Researcher: The target is a LuxR C-terminal-related transcriptional regulator from Nocardiaceae: MRLSDREIEILRMWLMTESKAEVAACLHVTVATVSTHIARIREKYTRVGRPAPTKTALLVRALQDGVITIDEL

The starting nanobody, numbered sequentially like the target, is: QVQLVESGGGLVQAGGSLRLSCAASGLTGPTILVGWFRQAPGKEREFVAAIIGEDHPKYADSVKGRFTISRDNSKNTQYLQMNSLKPEDTAVYYCAALVADPYDDDKWYNYWGQGTQVTVSS

In silico complex, binder last:
């Protein structure tokens, strides 16, 4: 399973901030667009048998995959 | 009240081994990771090893192949087996845990032990 550079950017930003609104503002898109990207990222994880139904589960996956490092938390 | 208590530190000759333990109490939610950091005098604290999620170990490059992290969930205890120790491994070793809030998916909490000294003489 591979995330695009854009998906990695969105995921990192969301995991390191409080809100999708902040992510949307930084990327110059809508909150709905951010939500759509997060849903697609979750779908990719589900397709490879690594479901991430919660933000905490996504954090676990991101840490395991090196998308975010333990030092950054 | 969450507490992490390290043990097993000490003085050892280069090439020797030590096993660190970290006992956790008062955990209120699922564990995102458990792990170890270390800080040598005059240096910044650095990552050593962690288990991410249920069973995904990660290691700093400097310890890979020499250190092994493990966990016994029945005792809420994690272990760091340190083999082939070098003087460069001399540091205070801190146990750490990242714990999810049991009710709020958007919240997680960092907990740290008080540290245990490891000194490797040449």

Modeller: Every structure and binding outcome here is computed, and nothing is measured.

Researcher: The binder's Lys58 rests against target Gln64. Is lysine 58 to aspartate an improvement or a regression?

Modeller: Neither; it is predicted to perform on par. Asp58 only grazes target Ile70, suggesting that the lysine's packing is dispensable. The parent sequence stays.

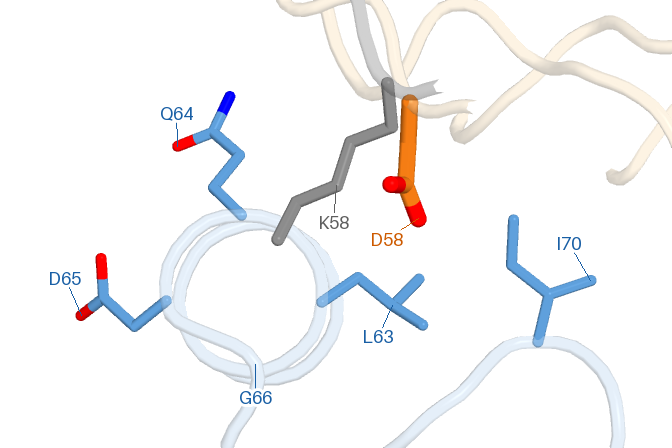
Lysine 58 to aspartate, old side chain gray and new orange, with target Leu63, Gln64 and Ile70 in blue. Throughout, dashed lines are the polar contacts of just the one model drawn; the description keeps to bonds found in a majority of the models.

Researcher: In CDR2, Ile52 touches target Val60, Leu63, Gln64 and Ile70, while His56 hydrogen-bonds to Gln64's backbone. Evaluate isoleucine 52 to tryptophan with histidine 56 to tyrosine.

Modeller: This mutant probably underperforms the parent sequence. Trp52 keeps only Leu63, and Tyr56 has no lasting contact. The large indole may displace the loop, though the edits are not separated here.

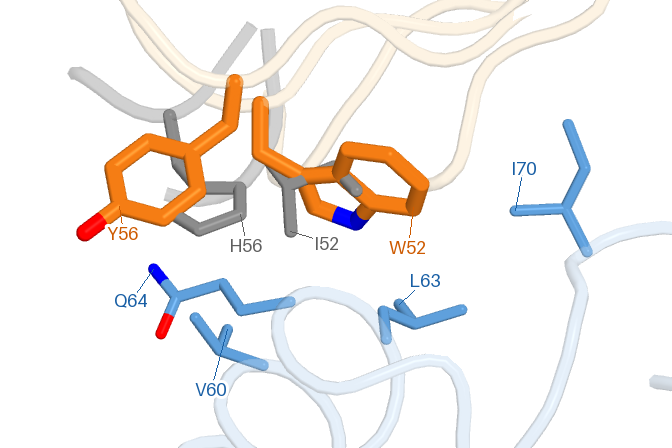
Isoleucine 52 to tryptophan and histidine 56 to tyrosine, with target Val60, Leu63, Gln64 and Ile70.

Researcher: Ile32 in CDR1 lies against target Thr56 and Leu59. Does isoleucine 32 to lysine leave affinity intact?

Modeller: Yes, predicted affinity is intact. Lys32 meets target Val60, and binder Leu98 picks up Leu59, perhaps compensating.

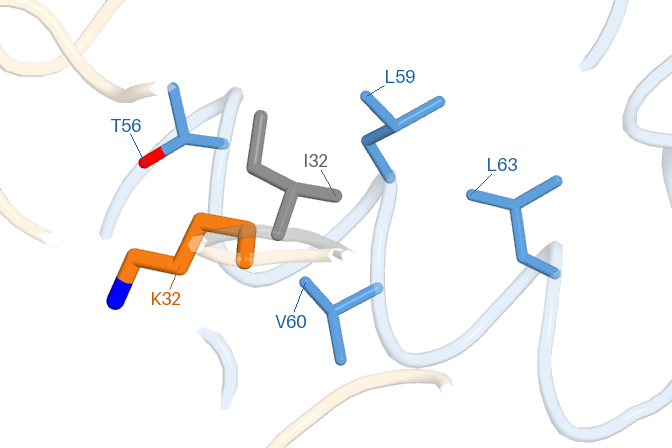
Isoleucine 32 to lysine, with target Thr56, Leu59 and Val60.

Researcher: Binder Leu33 touches target Ile70, and Gly53 skims target Val60 and Gln64. What happens with leucine 33 to proline plus glycine 53 to lysine?

Modeller: Predicted binding gets much weaker, and no reliable pose emerges. Proline may distort CDR1, or lysine may crowd CDR2.

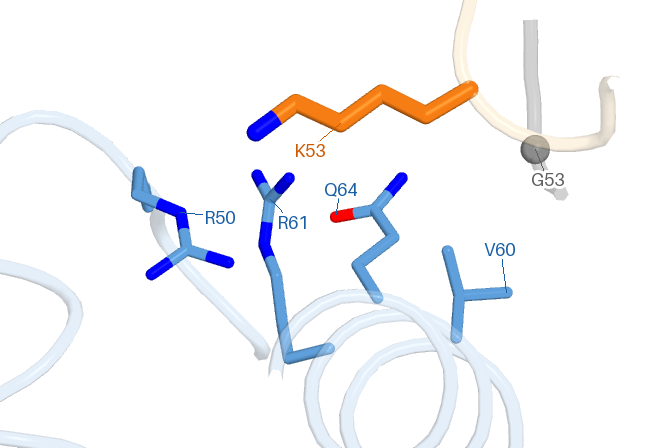
Glycine 53 to lysine, laid onto the parent's pose, with target Val60, Arg61 and Gln64.

Researcher: Leu98 in CDR3 brushes target Leu59 and Leu73. Is leucine 98 to glutamine, with leucine 33 to aspartate beside target Ile70, expected to increase affinity?

Modeller: No; a large decrease is expected. The binder cannot be placed with confidence, plausibly because polar groups are costly to bury against these hydrophobic residues.

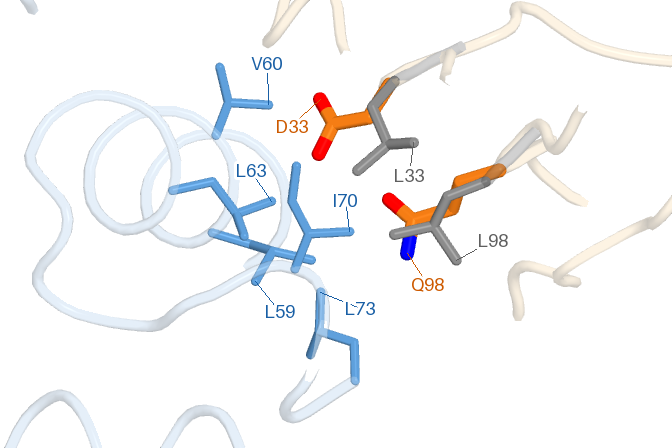
Leucine 33 to aspartate and leucine 98 to glutamine, laid onto the parent's pose, with target Leu59, Ile70 and Leu73.

Researcher: Binder Ile52 sits on the target's Leu63 patch, and Asp106 grazes target Lys55. Tighter or looser after isoleucine 52 to phenylalanine and aspartate 106 to leucine?

Modeller: Looser, by prediction. The pose is too uncertain for contacts to explain why.

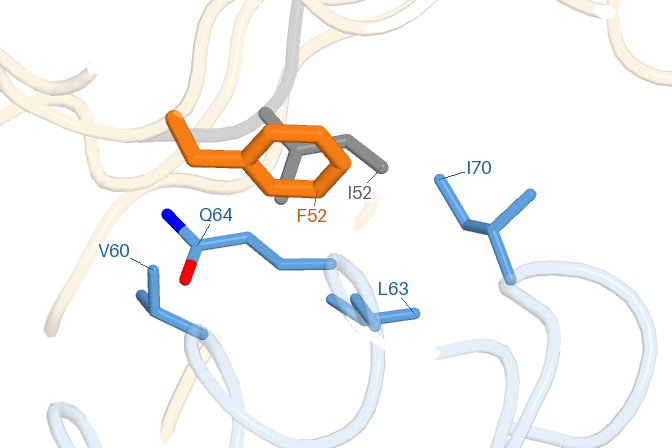
Isoleucine 52 to phenylalanine, with target Val60, Leu63, Gln64 and Ile70.

Researcher: At that same light contact with Lys55, is aspartate 106 to glutamine alone an improvement or a regression?

Modeller: Neither; modelled binding is comparable. Gln106 leans on target Lys55 while binder Asp105 releases it, probably an even trade.

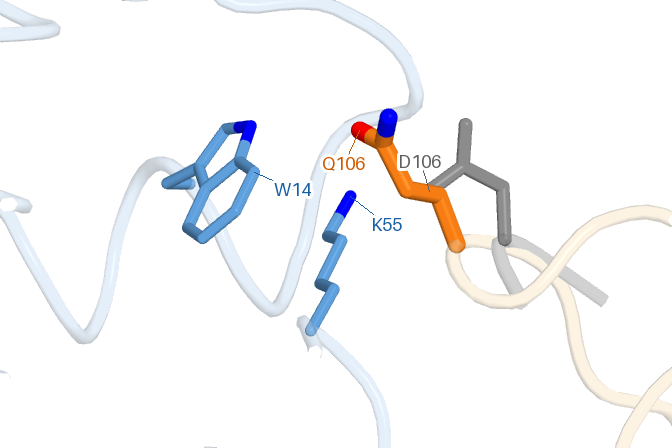
Aspartate 106 to glutamine, with target Trp14 and Lys55.

Researcher: Asp105 in CDR3 touches target Thr54 and hydrogen-bonds to Thr56 and Lys55's backbone. How does aspartate 105 to arginine compare?

Modeller: It probably matches the parent sequence. Arg105 still touches Thr54 and holds Thr56 through its own backbone, while binder Asp106 takes over Lys55. That may explain why charge reversal is tolerated.

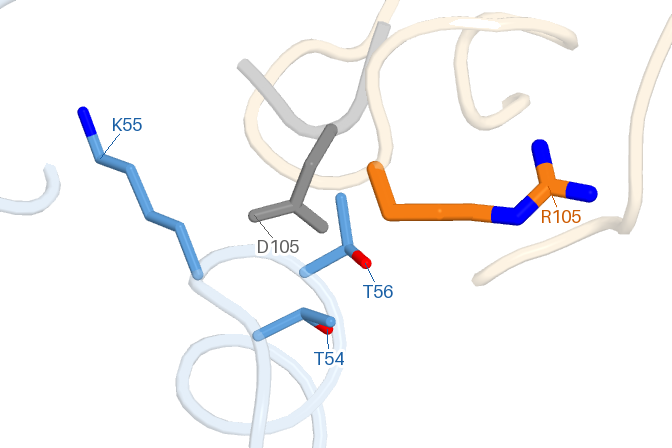
Aspartate 105 to arginine, with target Thr54, Lys55 and Thr56.

Researcher: Does isoleucine 52 to tyrosine, facing target Val60, Leu63, Gln64 and Ile70, preserve affinity?

Modeller: Yes, computed affinity holds. Tyr52 keeps Leu63 and Gln64, and binder Asp55 gains a hydrogen bond to Gln64, possibly offsetting lost packing. A ring can apparently fit here.

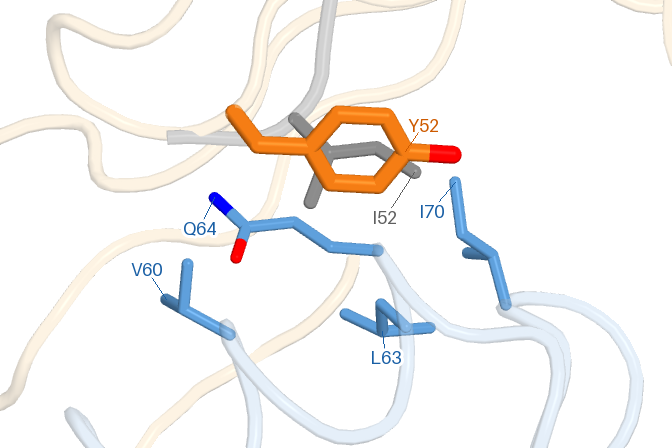
Isoleucine 52 to tyrosine, with target Val60, Leu63, Gln64 and Ile70.

Researcher: Binder Leu33 meets target Ile70, and Asp105 grips target Thr54 through Thr56. What happens with leucine 33 to isoleucine and aspartate 105 to asparagine?

Modeller: Predicted binding is roughly unchanged, so the starting design remains the parent sequence. Ile33 shifts to target Leu63, and Asn105 bonds to Thr56 through its backbone. Both edits seem conservative enough.

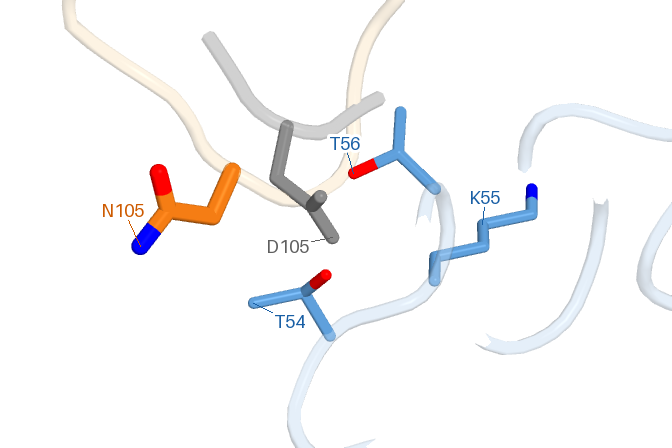
Aspartate 105 to asparagine, with target Thr54, Lys55 and Thr56.

Researcher: Binder His56 bonds to target Gln64, while Tyr109 in CDR3 has no steady partner. Should histidine 56 to tyrosine with tyrosine 109 to serine increase affinity?

Modeller: Yes, an increase is expected, and both edits enter the parent sequence. Tyr56 keeps histidine's contacts, while binder Lys58 and Asp106 gain hydrogen bonds to the target backbone at Leu63 and Lys55, respectively. Other bonds disappear, but the loops may settle better overall. Neither edit can take sole credit.

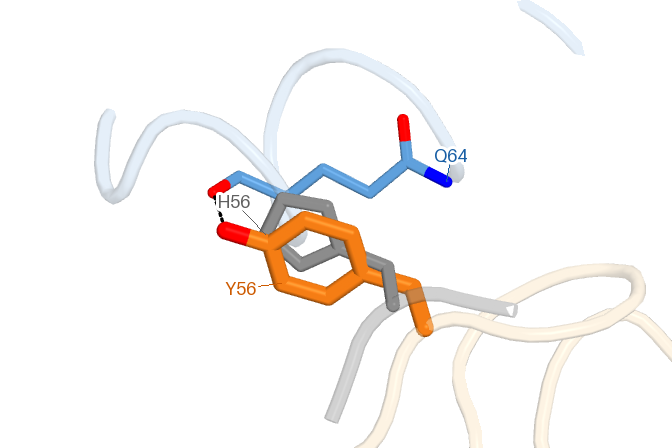
Histidine 56 to tyrosine, with target Gln64.

Researcher: Binder Ile52 still covers target Val60, Leu63, Gln64 and Ile70. Tighter or looser after isoleucine 52 to arginine?

Modeller: Much looser, by prediction. Arg52 bonds to Leu63's backbone but gives up Val60 and Ile70, and binder Ile32 and Phe47 lose hydrophobic contacts. A charge probably suits this greasy patch poorly.

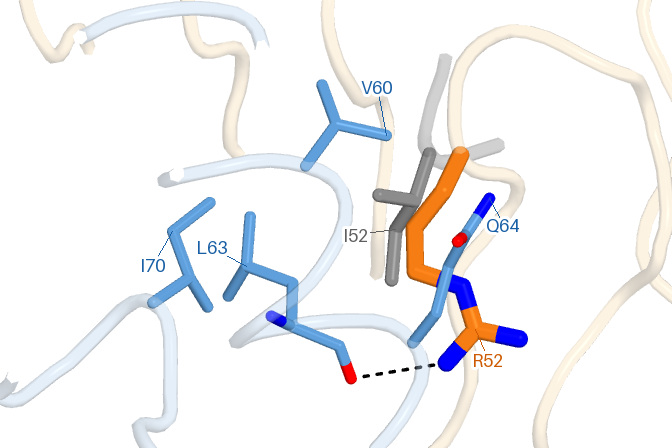
Isoleucine 52 to arginine, with target Val60, Leu63, Gln64 and Ile70.

Researcher: Binder Lys58 now bonds to target Leu63's backbone, and Leu98 skims target Leu59 and Leu73. Is lysine 58 to glutamate with leucine 98 to proline an improvement or a regression?

Modeller: A predicted regression. Glu58 loses the bond, and Pro98 has no stable contact. Glutamate cannot donate to a backbone carbonyl, and proline may strain CDR3; either could matter.

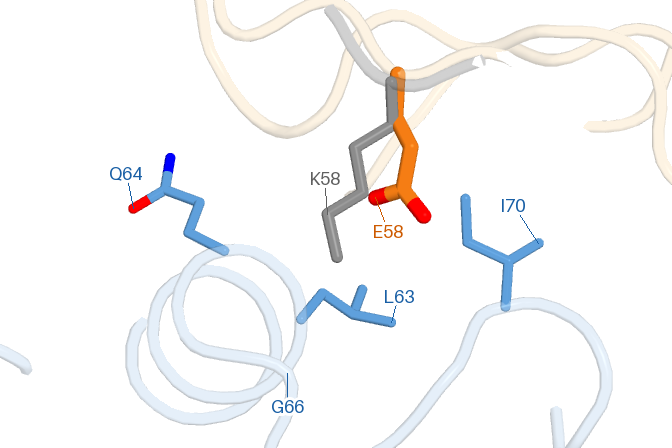
Lysine 58 to glutamate, with target Leu63, Gln64 and Ile70.

Researcher: Binder Leu33 touches target Ile70, while Val99 in CDR3 makes no lasting contact. Evaluate leucine 33 to tryptophan with valine 99 to isoleucine.

Modeller: This mutant probably outperforms the parent sequence and replaces it. Trp33 stays on Ile70, Ile99 remains unengaged, and binder Ile52 regains a backbone bond to target Gln64. Tryptophan may cover more hydrophobic surface, though Ile99 could help indirectly.

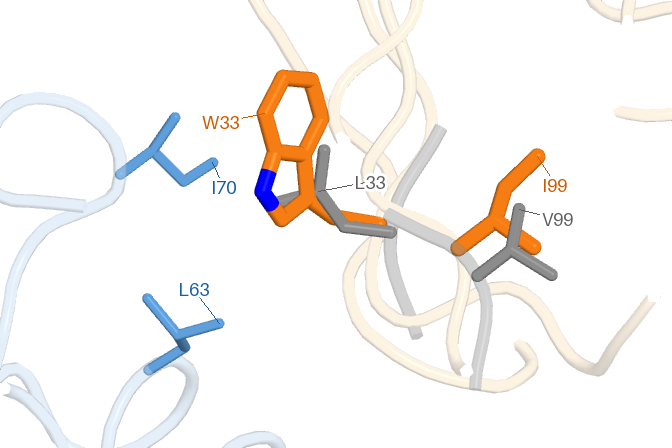
Leucine 33 to tryptophan and valine 99 to isoleucine, with target Leu63 and Ile70.

Researcher: Binder Ile32 contacts target Thr56, Leu59 and Val60, and Gly53 brushes Val60. Does isoleucine 32 to proline with glycine 53 to tyrosine leave affinity intact?

Modeller: No, predicted affinity drops. Pro32 retains only Val60, and Tyr53 finds no steady partner. Lost packing or altered loop shape may be responsible.

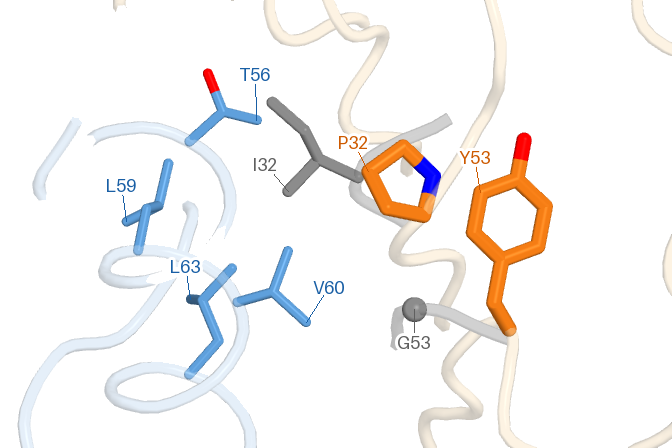
Isoleucine 32 to proline and glycine 53 to tyrosine, with target Thr56, Leu59 and Val60.

Researcher: Ala50 in CDR2 grazes target Ile70, and binder Asp105 hydrogen-bonds along target Thr54 through Thr56. What happens with alanine 50 to serine and aspartate 105 to leucine?

Modeller: Modelled binding gets weaker. Leu105 bonds only through its backbone, and binder Ser50, Phe47 and Ile52 all come off Ile70. Since arginine and asparagine are tolerated at 105 with similar contacts, the loss around Ile70 may matter more.

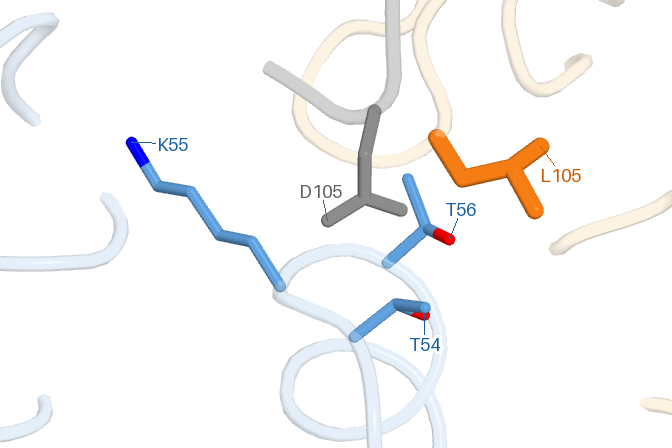
Aspartate 105 to leucine, with target Thr54, Lys55 and Thr56.

Researcher: Binder Ile52 has its hydrophobic contacts and its backbone bond to target Gln64. Tighter or looser after isoleucine 52 to proline?

Modeller: Looser binding is expected. Pro52 touches only target Leu63 and Gln64, and both it and binder Tyr56 lose their bonds to Gln64. The rigid ring probably reshapes CDR2.

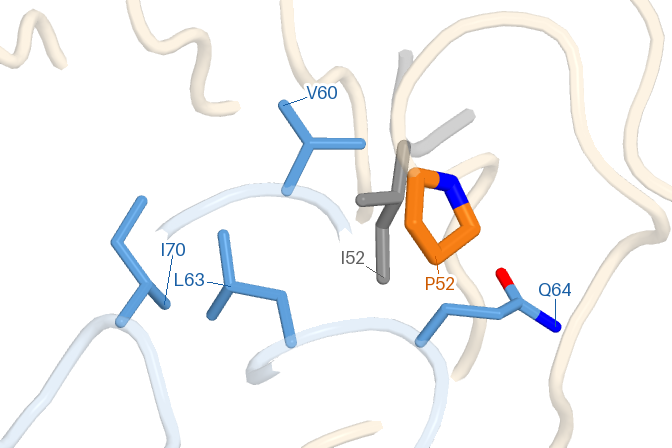
Isoleucine 52 to proline, with target Val60, Leu63, Gln64 and Ile70.

Researcher: Binder Asp106 lightly touches target Glu18 and Lys55. Is aspartate 106 to asparagine an improvement or a regression?

Modeller: A predicted improvement, and the edit is kept. Asn106 hydrogen-bonds to Lys55, and the neutral amide may avoid repulsion from Glu18. Glutamine brings no gain in the starting design, so length or context probably matters too.

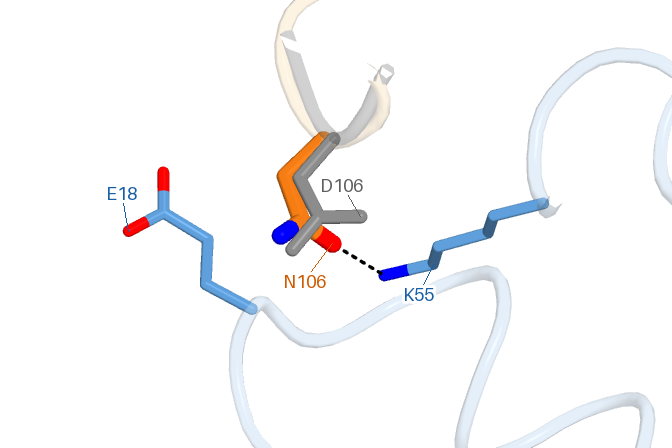
Aspartate 106 to asparagine, with target Glu18 and Lys55.

Researcher: Which design is best overall?

Modeller: The one carrying Trp33, Tyr56, Ile99, Asn106 and Ser109, predicted to bind far better than the start: QVQLVESGGGLVQAGGSLRLSCAASGLTGPTIWVGWFRQAPGKEREFVAAIIGEDYPKYADSVKGRFTISRDNSKNTQYLQMNSLKPEDTAVYYCAALIADPYDDNKWSNYWGQGTQVTVSS

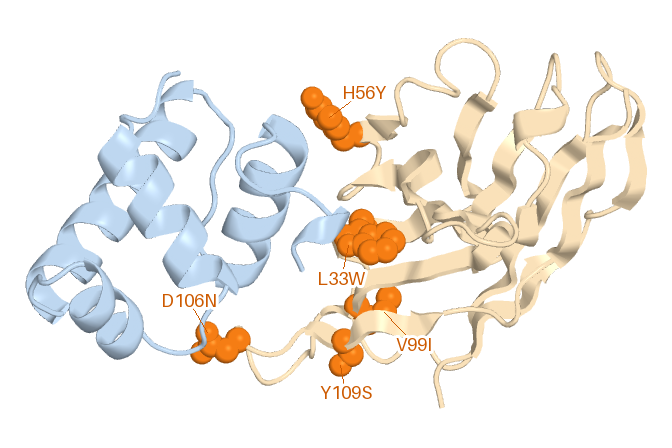
The final complex, target pale blue and binder pale orange, with side chains that differ from the start as orange spheres.

Researcher: What does this target want from a binder?

Modeller: The predictions favor hydrophobic cover for its helices: binder Ile32 and Trp108 on target Leu59, Ile52 on target Leu63 and Ile70, and Trp33 with framework Phe37 and Phe47 on Ile70. Around that, they favor hydrogen-bonding side chains: binder Tyr56 and Lys58 to the target backbone at Gln64 and Leu63, and binder Asp105 and a short neutral amide at 106 to target Thr56 and Lys55. Position 105 tolerates other polar residues.

They disfavor arginine or proline at binder position 52. Paired edits also suggest, less certainly, avoiding proline at 32, 33 or 98, polar replacements at 33 and 98, and large residues in place of Gly53.